Engineer: The target is the polyhydroxyalkanoic acid system protein from Candidatus Accumulibacter: MSDINIRRQHGKTRADARSSAEHMASELKEEFDLDYAWNGDVMRFKRPGLTGELSLDDSEVTLHIHLGFLLFALKPTIEREVHRFFDENFPT

The starting binder is a nanobody, numbered sequentially along its chain: EVQLVESGGGLVQAGGSLRLSCVASGIISSSDTLAWYRQPPGNERDWVATILLGYTAYADSVKGRFTVSRDNAKNTLYLQMNSLEPEDTATYYCWDEDLKIWGQGTLVTVSS

Here is the predicted structure of the unmutated complex.
């Protein structure tokens, strides 16, 4: 079970949603020093102690992040920053 | 080969302060997650504090008394320990999560 979970209807075209996801990924990379890569409509994030997956379809964007023990201790902080970036790129 | 070496331990009276250092030999440019653990005599090693880049978290038993920080130019992790209590007596170890290595430990003894 993932430690951070966000699901949202994005209200964008697939192309625009993908562009927003890429921008968010670049922000996460800068903030948390992680790597990311696409496989189809799924983007995977990775760094020691953190893995994540962002999925896109025509209507929704979904983000799941799993934290290892040491980063789980930082979960409230990480979750706040992830939500901030997510909300900036996929506003309600 | 990368080694972590702790220092700064010693004997201190309750209510006192100590600053522990953990120095990495070699260059650890990709090490973003570092932690302090402690092992009280006859007990298991317990987590104390984590630093991820600039973000920090603490075990409840030390929150408000201990501060973890790092100096990347010196490859050094610090633990500032204030308001020490006898229950803080332990061997303190640093841990590099990225490399999965432990330091050798430094003994802190807090007397009442």
């Amino acid at each position: 079970m993932s430690d951070i979970n966000i699901r949202r209807q994005h209200g964008k075209t697939r192309a625009d949603a993908r562009s927003s996801a890429e921008h968010m990924a670049s922000e996460l990379k800068e903030e948390f020093d992680l790597d990311y890569a696409w496989n189809g409509d799924v983007m995977r994030f990775k760094r020691p102690g953190l893995t994540g997956e962002l999925s896109l379809d025509d209507s929704e964007v979904t983000l799941h992040i799993h934290l290892g023990f040491l980063l789980f201790a930082l979960k409230p902080t990480i979750e706040r920053e992830v939500h901030r970036f997510f909300d900036e790129n996929f506003p309600t | 080969e990368v080694q972590l070496v702790e220092s700064g331990g010693g004997l201190v009276q309750a209510g006192g302060s100590l600053r522990l250092s953990c120095v990495a030999s070699g260059i650890i440019s990709s090490s973003d997650t570092l932690a302090w653990y402690r092992q009280p005599p006859g007990n298991e090693r317990d987590w104390v504090a984590t630093i991820l880049l600039g973000y920090t978290a603490y075990a409840d038993s030390v929150k408000g008394r201990f501060t973890v920080s790092r100096d990347n130019a010196k490859n050094t992790l610090y633990l500032q320990m204030n308001s020490l209590e006898p229950e803080d007596t332990a061997t303190y170890y640093c841990w590099d999560e990225d490399l999965k290595i432990w330091g050798q430990g430094t003994l802190v003894t807090v007397s009442s």

Analyst: Every structure and every effect on binding here comes from computation, not from experiment.

Engineer: The first design changes the binder's Leu52 to Ile and Thr56 to Ser, both in CDR2. Leu52 rests against the target's Leu71 and Leu74, while Thr56 only grazes Leu74. How does it fare against the starting sequence?

Analyst: It is predicted to fare worse, so both mutations are dropped. The new residues keep the same partners, but the binder's Thr33 loses the target's Leu71, and its Asp98 loses Pro48. Isoleucine branches closer to the backbone and may shift the packing, though either mutation could be responsible.

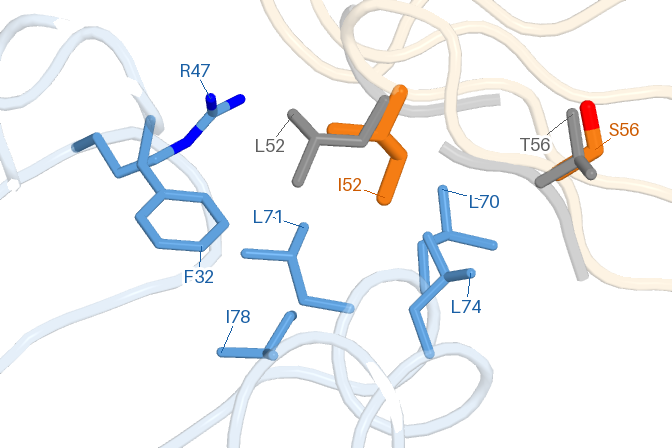
Leu52 to Ile and Thr56 to Ser near the target's Leu71 and Leu74, with old side chains gray, new ones orange and target residues blue. Here and below, any dashes link polar atoms that lie close in one sampled model; the discussion ignores those that don't recur across predictions.

Engineer: Next come Ala35 to Gln in CDR1 and Ala57 to Pro in CDR2. Ala35 touches the target's Leu70, and Ala57 its Ala73 and Leu74. Harmful or helpful?

Analyst: Very harmful, by prediction, and the parent sequence stays. No reliable bound pose emerges. Glutamine may be too bulky and polar beside Leu70, or proline may distort the backbone.

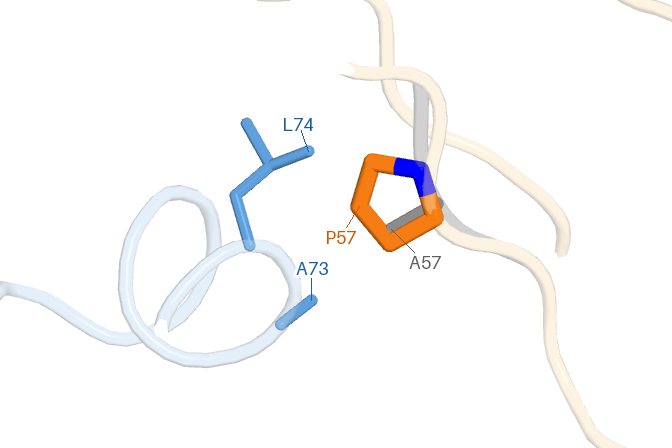
Ala57 to Pro, overlaid on the parent's pose, with the target's Ala73 and Leu74.

Engineer: The binder's Tyr55, in CDR2, hydrogen-bonds to the target's Glu31 and lies against Phe32, Leu74 and Thr77. What would you expect from Tyr55 to Arg?

Analyst: Expect stronger binding, probably, and this becomes the parent sequence. Arginine keeps those packing partners, adds Glu81, and forms salt bridges with both Glu31 and Glu81. Its long stem seems to replace the ring, while its positive tip suits the two helical glutamates.

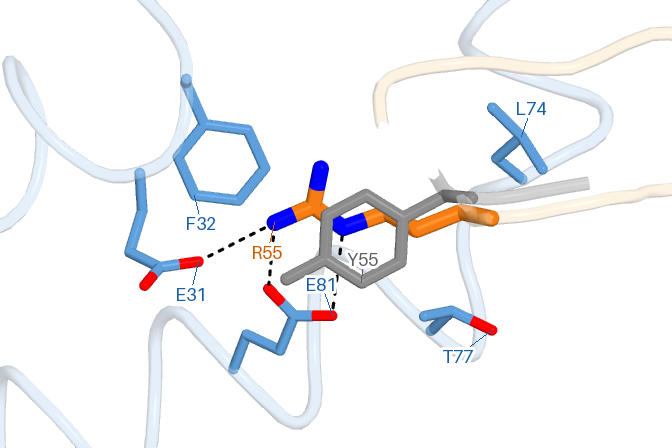
Tyr55 to Arg among the target's Glu31, Phe32, Leu74, Thr77 and Glu81.

Engineer: The binder's Ser30, in CDR1, has no lasting contact with the target. Ser30 to Asp would impair recognition. True?

Analyst: Not true; predicted recognition stays about steady, and Ser30 is retained. Aspartate finds no regular partner either, so its charge presumably faces solvent.

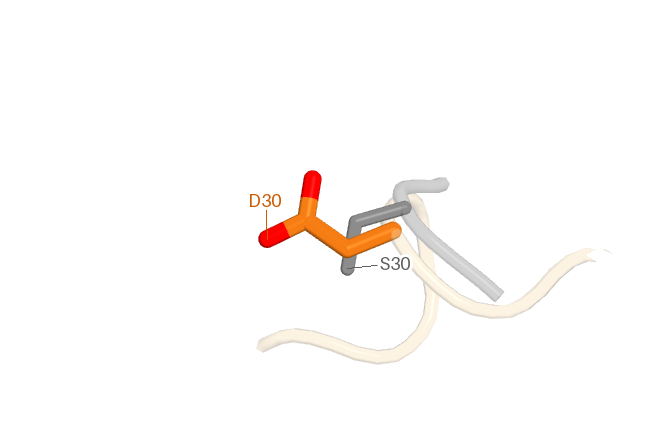
Ser30 to Asp, with no target residue close enough to draw.

Engineer: Suppose the parent sequence acquires Arg55 to Ser, at the position bridging to the target's Glu31 and Glu81. Which way would binding move?

Analyst: Sharply downward, most likely, so Arg55 stays. The prediction cannot settle on a complex. Serine lacks both charge and reach, and since uncharged tyrosine does support a pose, the lost packing probably matters along with the salt bridges.

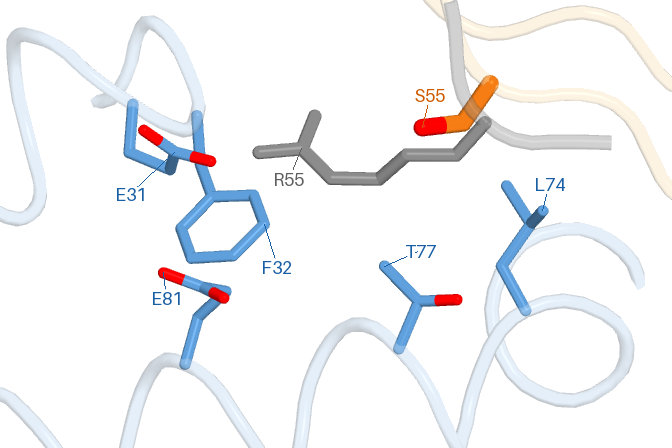
Arg55 to Ser beside the target's Glu31, Phe32, Leu74, Thr77 and Glu81.

Engineer: The binder's Thr33, in CDR1, hydrogen-bonds to the target's Arg47 and sits against Leu70 and Leu71, while Thr56 brushes Leu74. What happens with Thr33 to Gly plus Thr56 to Pro?

Analyst: Binding probably deteriorates badly, and neither is kept. The binder has no dependable placement. Glycine removes a packing side chain and proline constrains CDR2, and either might be enough.

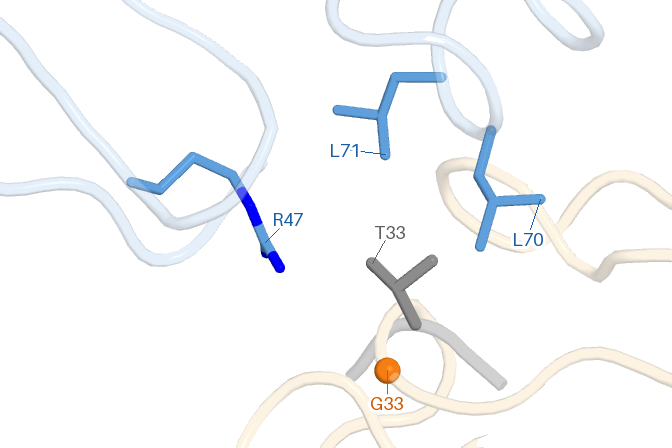
Thr33 to Gly, overlaid on the parent's pose, with the target's Arg47, Leu70 and Leu71.

Engineer: How does Thr33 to Val, at that same spot by the target's Arg47 and two leucines, compare with the parent sequence?

Analyst: It is predicted to fare about equally, so threonine remains. Valine loses the hydrogen bond but still meets Leu70 and Leu71, and the binder's Leu52 gains the target's Phe32. Valine has nearly threonine's shape, which suggests that fit matters more here than the hydroxyl.

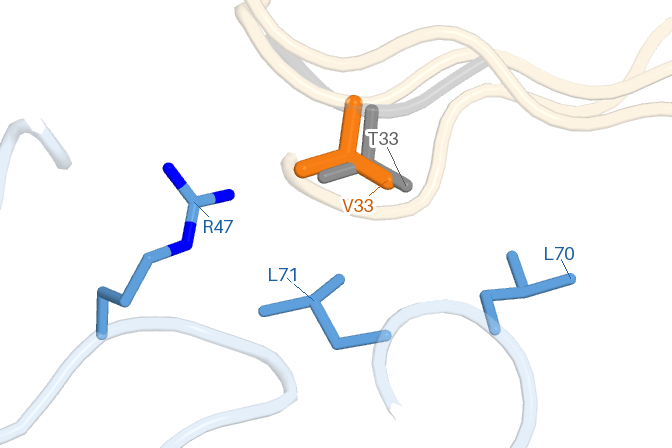
Thr33 to Val with the target's Arg47, Leu70 and Leu71.

Engineer: Now take Thr33 to Ile with Thr50 to Ile in CDR2. Both threonines touch the target's Leu70 in the starting complex. Is that harmful or helpful?

Analyst: Strongly harmful, the prediction says, and both are discarded. No convincing complex forms. Two larger side chains may crowd Leu70 despite being hydrophobic, though their separate effects are unknown.

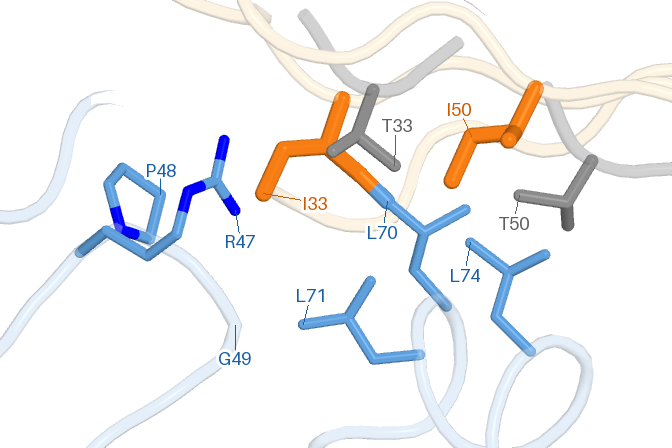
Thr33 to Ile and Thr50 to Ile near the target's Arg47, Leu70, Leu71 and Leu74.

Engineer: What would you expect from Thr56 to Ile with Ala57 to Ser? Thr56 skims the target's Leu74, and Ala57 contacts Ala73 and Leu74.

Analyst: Expect much weaker binding, likely, leaving the parent sequence in place. The pose becomes uncertain. Serine brings a hydroxyl to a nonpolar patch and isoleucine may disturb the loop, but neither can be singled out.

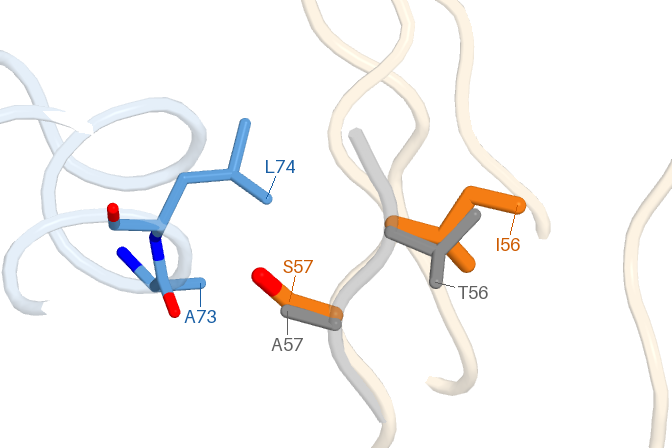
Thr56 to Ile and Ala57 to Ser, overlaid on the parent's pose, with the target's Ala73 and Leu74.

Engineer: Ser30 to Ala, at the CDR1 position without a steady target partner, would impair recognition. True?

Analyst: Not true; modelled recognition is roughly unchanged, and the mutation is not adopted. Alanine also stays clear of the target. With serine, aspartate and alanine performing alike, this side chain seems to contribute little.

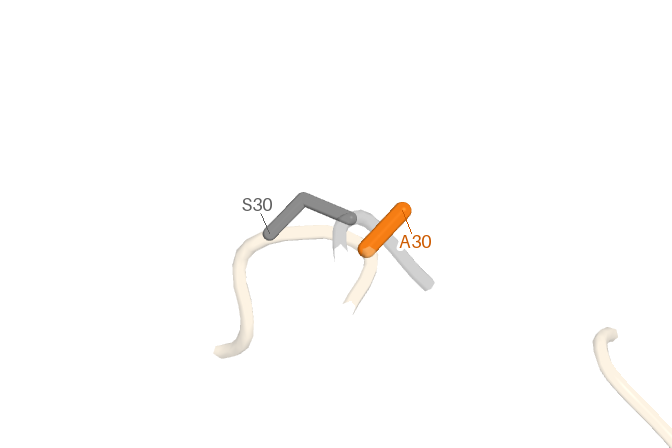
Ser30 to Ala, with no target residue within drawing range.

Engineer: If the parent sequence acquires only Thr56 to His, where the binder just grazes the target's Leu74, which way does binding go?

Analyst: Far downward, most likely, so Thr56 stays. No trustworthy pose is found, which so slight a contact does not explain. Every design replacing this threonine has done worse, so it may help shape CDR2, although only histidine is tested alone.

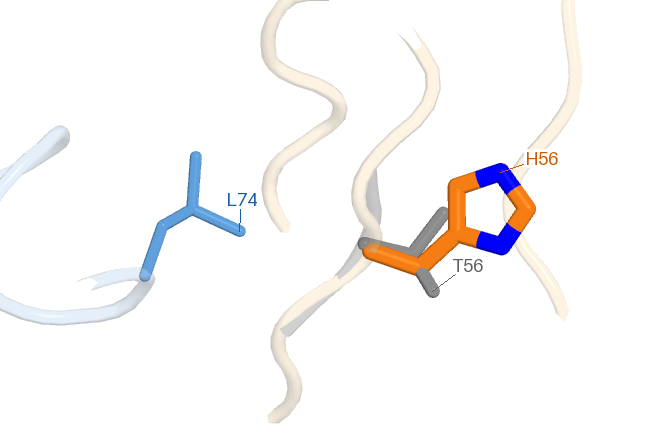
Thr56 to His, overlaid on the parent's pose, with the target's Leu74.

Engineer: In CDR2, Leu52 lies on the target's Leu71 and Leu74, and Leu53 on Phe32. What happens with Leu52 to Ile plus Leu53 to Tyr?

Analyst: Binding probably falls steeply, and both leucines remain. The model cannot place the binder with confidence. Ile52 also appears in the first design, which is predicted weaker, but tyrosine's bulk beside Phe32 could equally be the trouble.

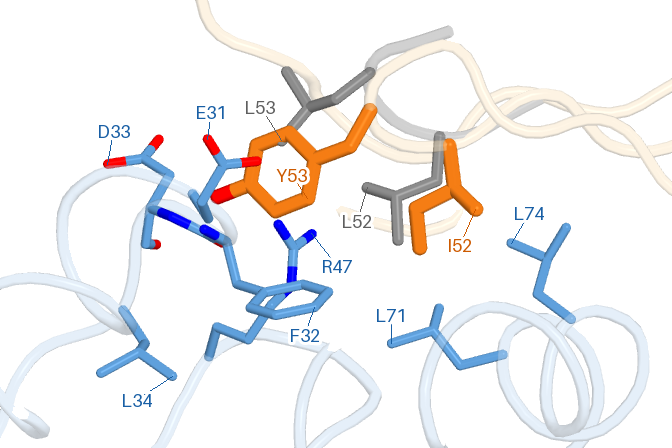
Leu52 to Ile and Leu53 to Tyr, overlaid on the parent's pose, near the target's Phe32, Leu71 and Leu74.

Engineer: Consider Thr50 to Asp with Asp98 to Thr. Thr50 sits by the target's Leu70, while Asp98, in CDR3, forms a salt bridge with Arg47 and touches Pro48. How does this design fare?

Analyst: Far worse in the prediction, so it is set aside. It yields no clear binding mode. Burying a charge against Leu70 would be costly, and threonine may not reach Arg47; the two effects cannot be separated.

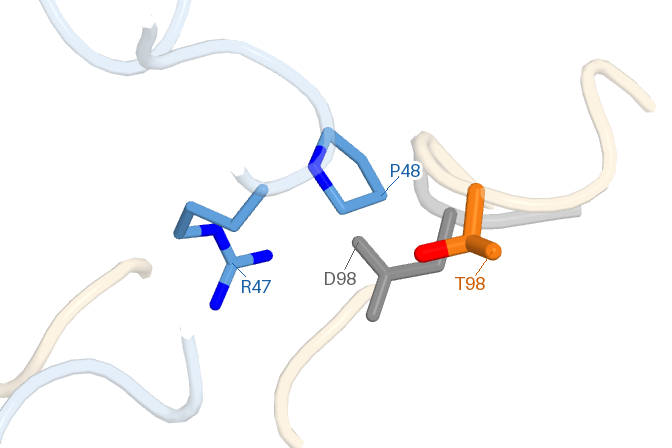
Asp98 to Thr, overlaid on the parent's pose, with the target's Arg47 and Pro48.

Engineer: Is Thr33 to Val with Leu52 to Glu harmful or helpful? Both original residues touch the target's Leu71, with Thr33 also meeting Arg47 and Leu70, and Leu52 meeting Leu74.

Analyst: Severely harmful, as modelled, and the parent sequence stands. No credible pose remains. Val33 alone is about neutral, which points to Glu52, probably because it puts a carboxylate among the target's leucines.

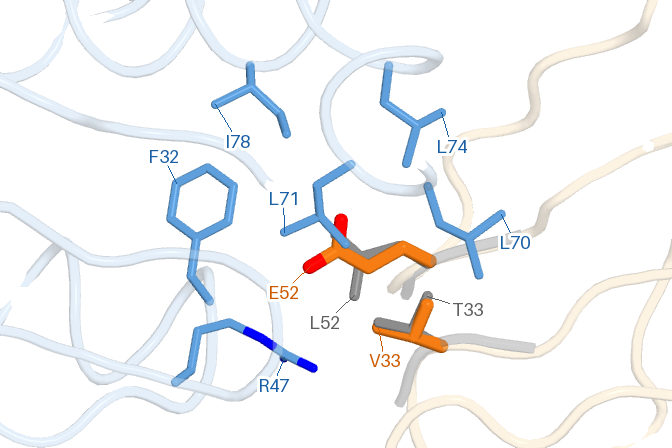
Thr33 to Val and Leu52 to Glu, overlaid on the parent's pose, near the target's Arg47, Leu70, Leu71 and Leu74.

Engineer: The binder's Glu97, in CDR3, leans on the target's Leu70. What would you expect from Glu97 to Arg?

Analyst: Expect far weaker binding, likely, so Glu97 is kept. The complex is no longer well defined. A longer, positive side chain might crowd the site or repel the target's nearby Arg47.

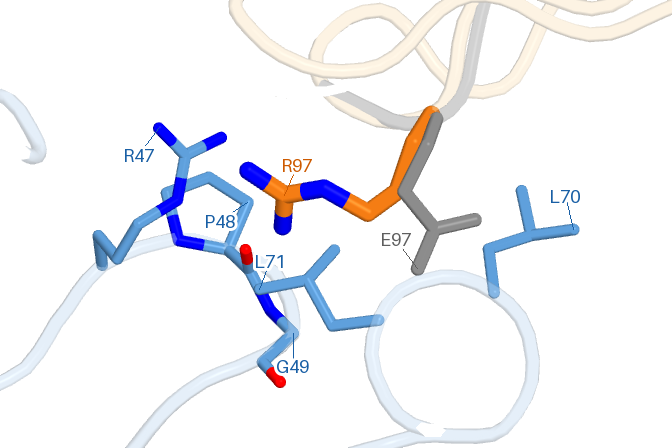
Glu97 to Arg, overlaid on the parent's pose, near the target's Arg47, Pro48 and Leu70.

Engineer: The binder's Ser31, in CDR1, makes no consistent target contact. Ser31 to Thr would impair recognition. True?

Analyst: Not true; recognition is predicted to improve, and this becomes the parent sequence. Thr31 nestles against the target's loop residue Asp33, hydrogen-bonds to it, and makes a backbone hydrogen bond with Arg47. The binder's Asp32 gives up its salt bridge to Arg47 but also leaves the like-charged Asp33. CDR1 seems to shift, trading repulsion for a neutral hydrogen-bond donor.

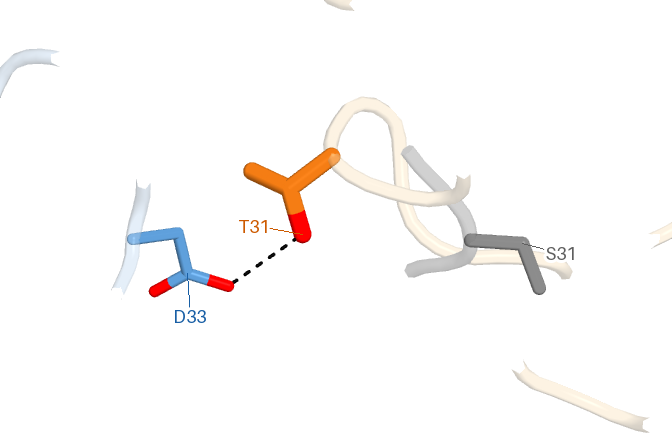
Ser31 to Thr beside the target's Asp33, with the earlier binder overlaid on the new pose.

Engineer: Suppose the parent sequence acquires Asp98 to Asn and Lys100 to Glu, both in CDR3. Asp98 pairs with the target's Arg47 and touches Pro48, while Lys100 has no stable partner. Which way would binding move?

Analyst: Upward, most likely, and both are carried forward. Asn98 keeps Pro48 and replaces the salt bridge with a hydrogen bond, while Glu100 makes no steady contact. The binder's Thr50 picks up the target's Leu70 again, and its Ala57 loses Leu74. These contacts do not clearly explain the gain, and neither mutation can claim it alone.

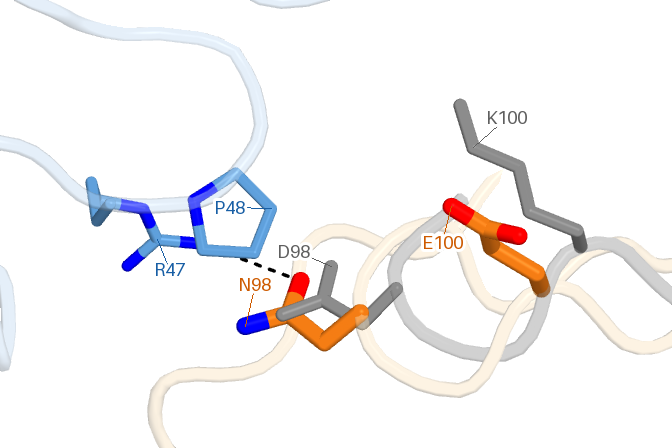
Asp98 to Asn and Lys100 to Glu, with the target's Arg47 and Pro48.

Engineer: Which design is best overall?

Analyst: That last one, combining Tyr55 to Arg, Ser31 to Thr, Asp98 to Asn and Lys100 to Glu. It has a confidently modelled interface and is predicted to bind far better than the start: EVQLVESGGGLVQAGGSLRLSCVASGIISSTDTLAWYRQPPGNERDWVATILLGRTAYADSVKGRFTVSRDNAKNTLYLQMNSLEPEDTATYYCWDENLEIWGQGTLVTVSS

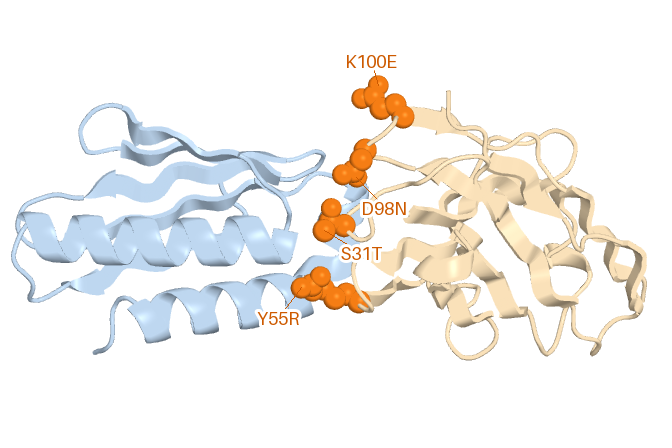
The final complex, with the target pale blue, the binder pale orange and side chains that differ from the start as orange spheres.

Engineer: What does this target want from a binder?

Analyst: The predictions favor a close fit over the target's helical, hydrophobic patch of Phe32, Phe69, Leu70, Leu71, Ala73 and Leu74. The binder covers it with framework Trp47, Leu52, and small residues: threonine or valine at 33, Ala35, Thr50 and Ala57.

Around that patch, they favor a long, positive side chain at binder position 55 to reach the target's Glu31 and Glu81, threonine at 31 for its Asp33, and a hydrogen-bonding partner for its Arg47 at 98, where asparagine serves alongside Glu100. Position 30 tolerates the changes tried.

They argue against a short side chain at 55, a carboxylate at 52, arginine in place of Glu97 and histidine in place of Thr56. Extra bulk or charge around the target's Leu70 and prolines in CDR2 also look risky, though that evidence comes largely from paired mutations.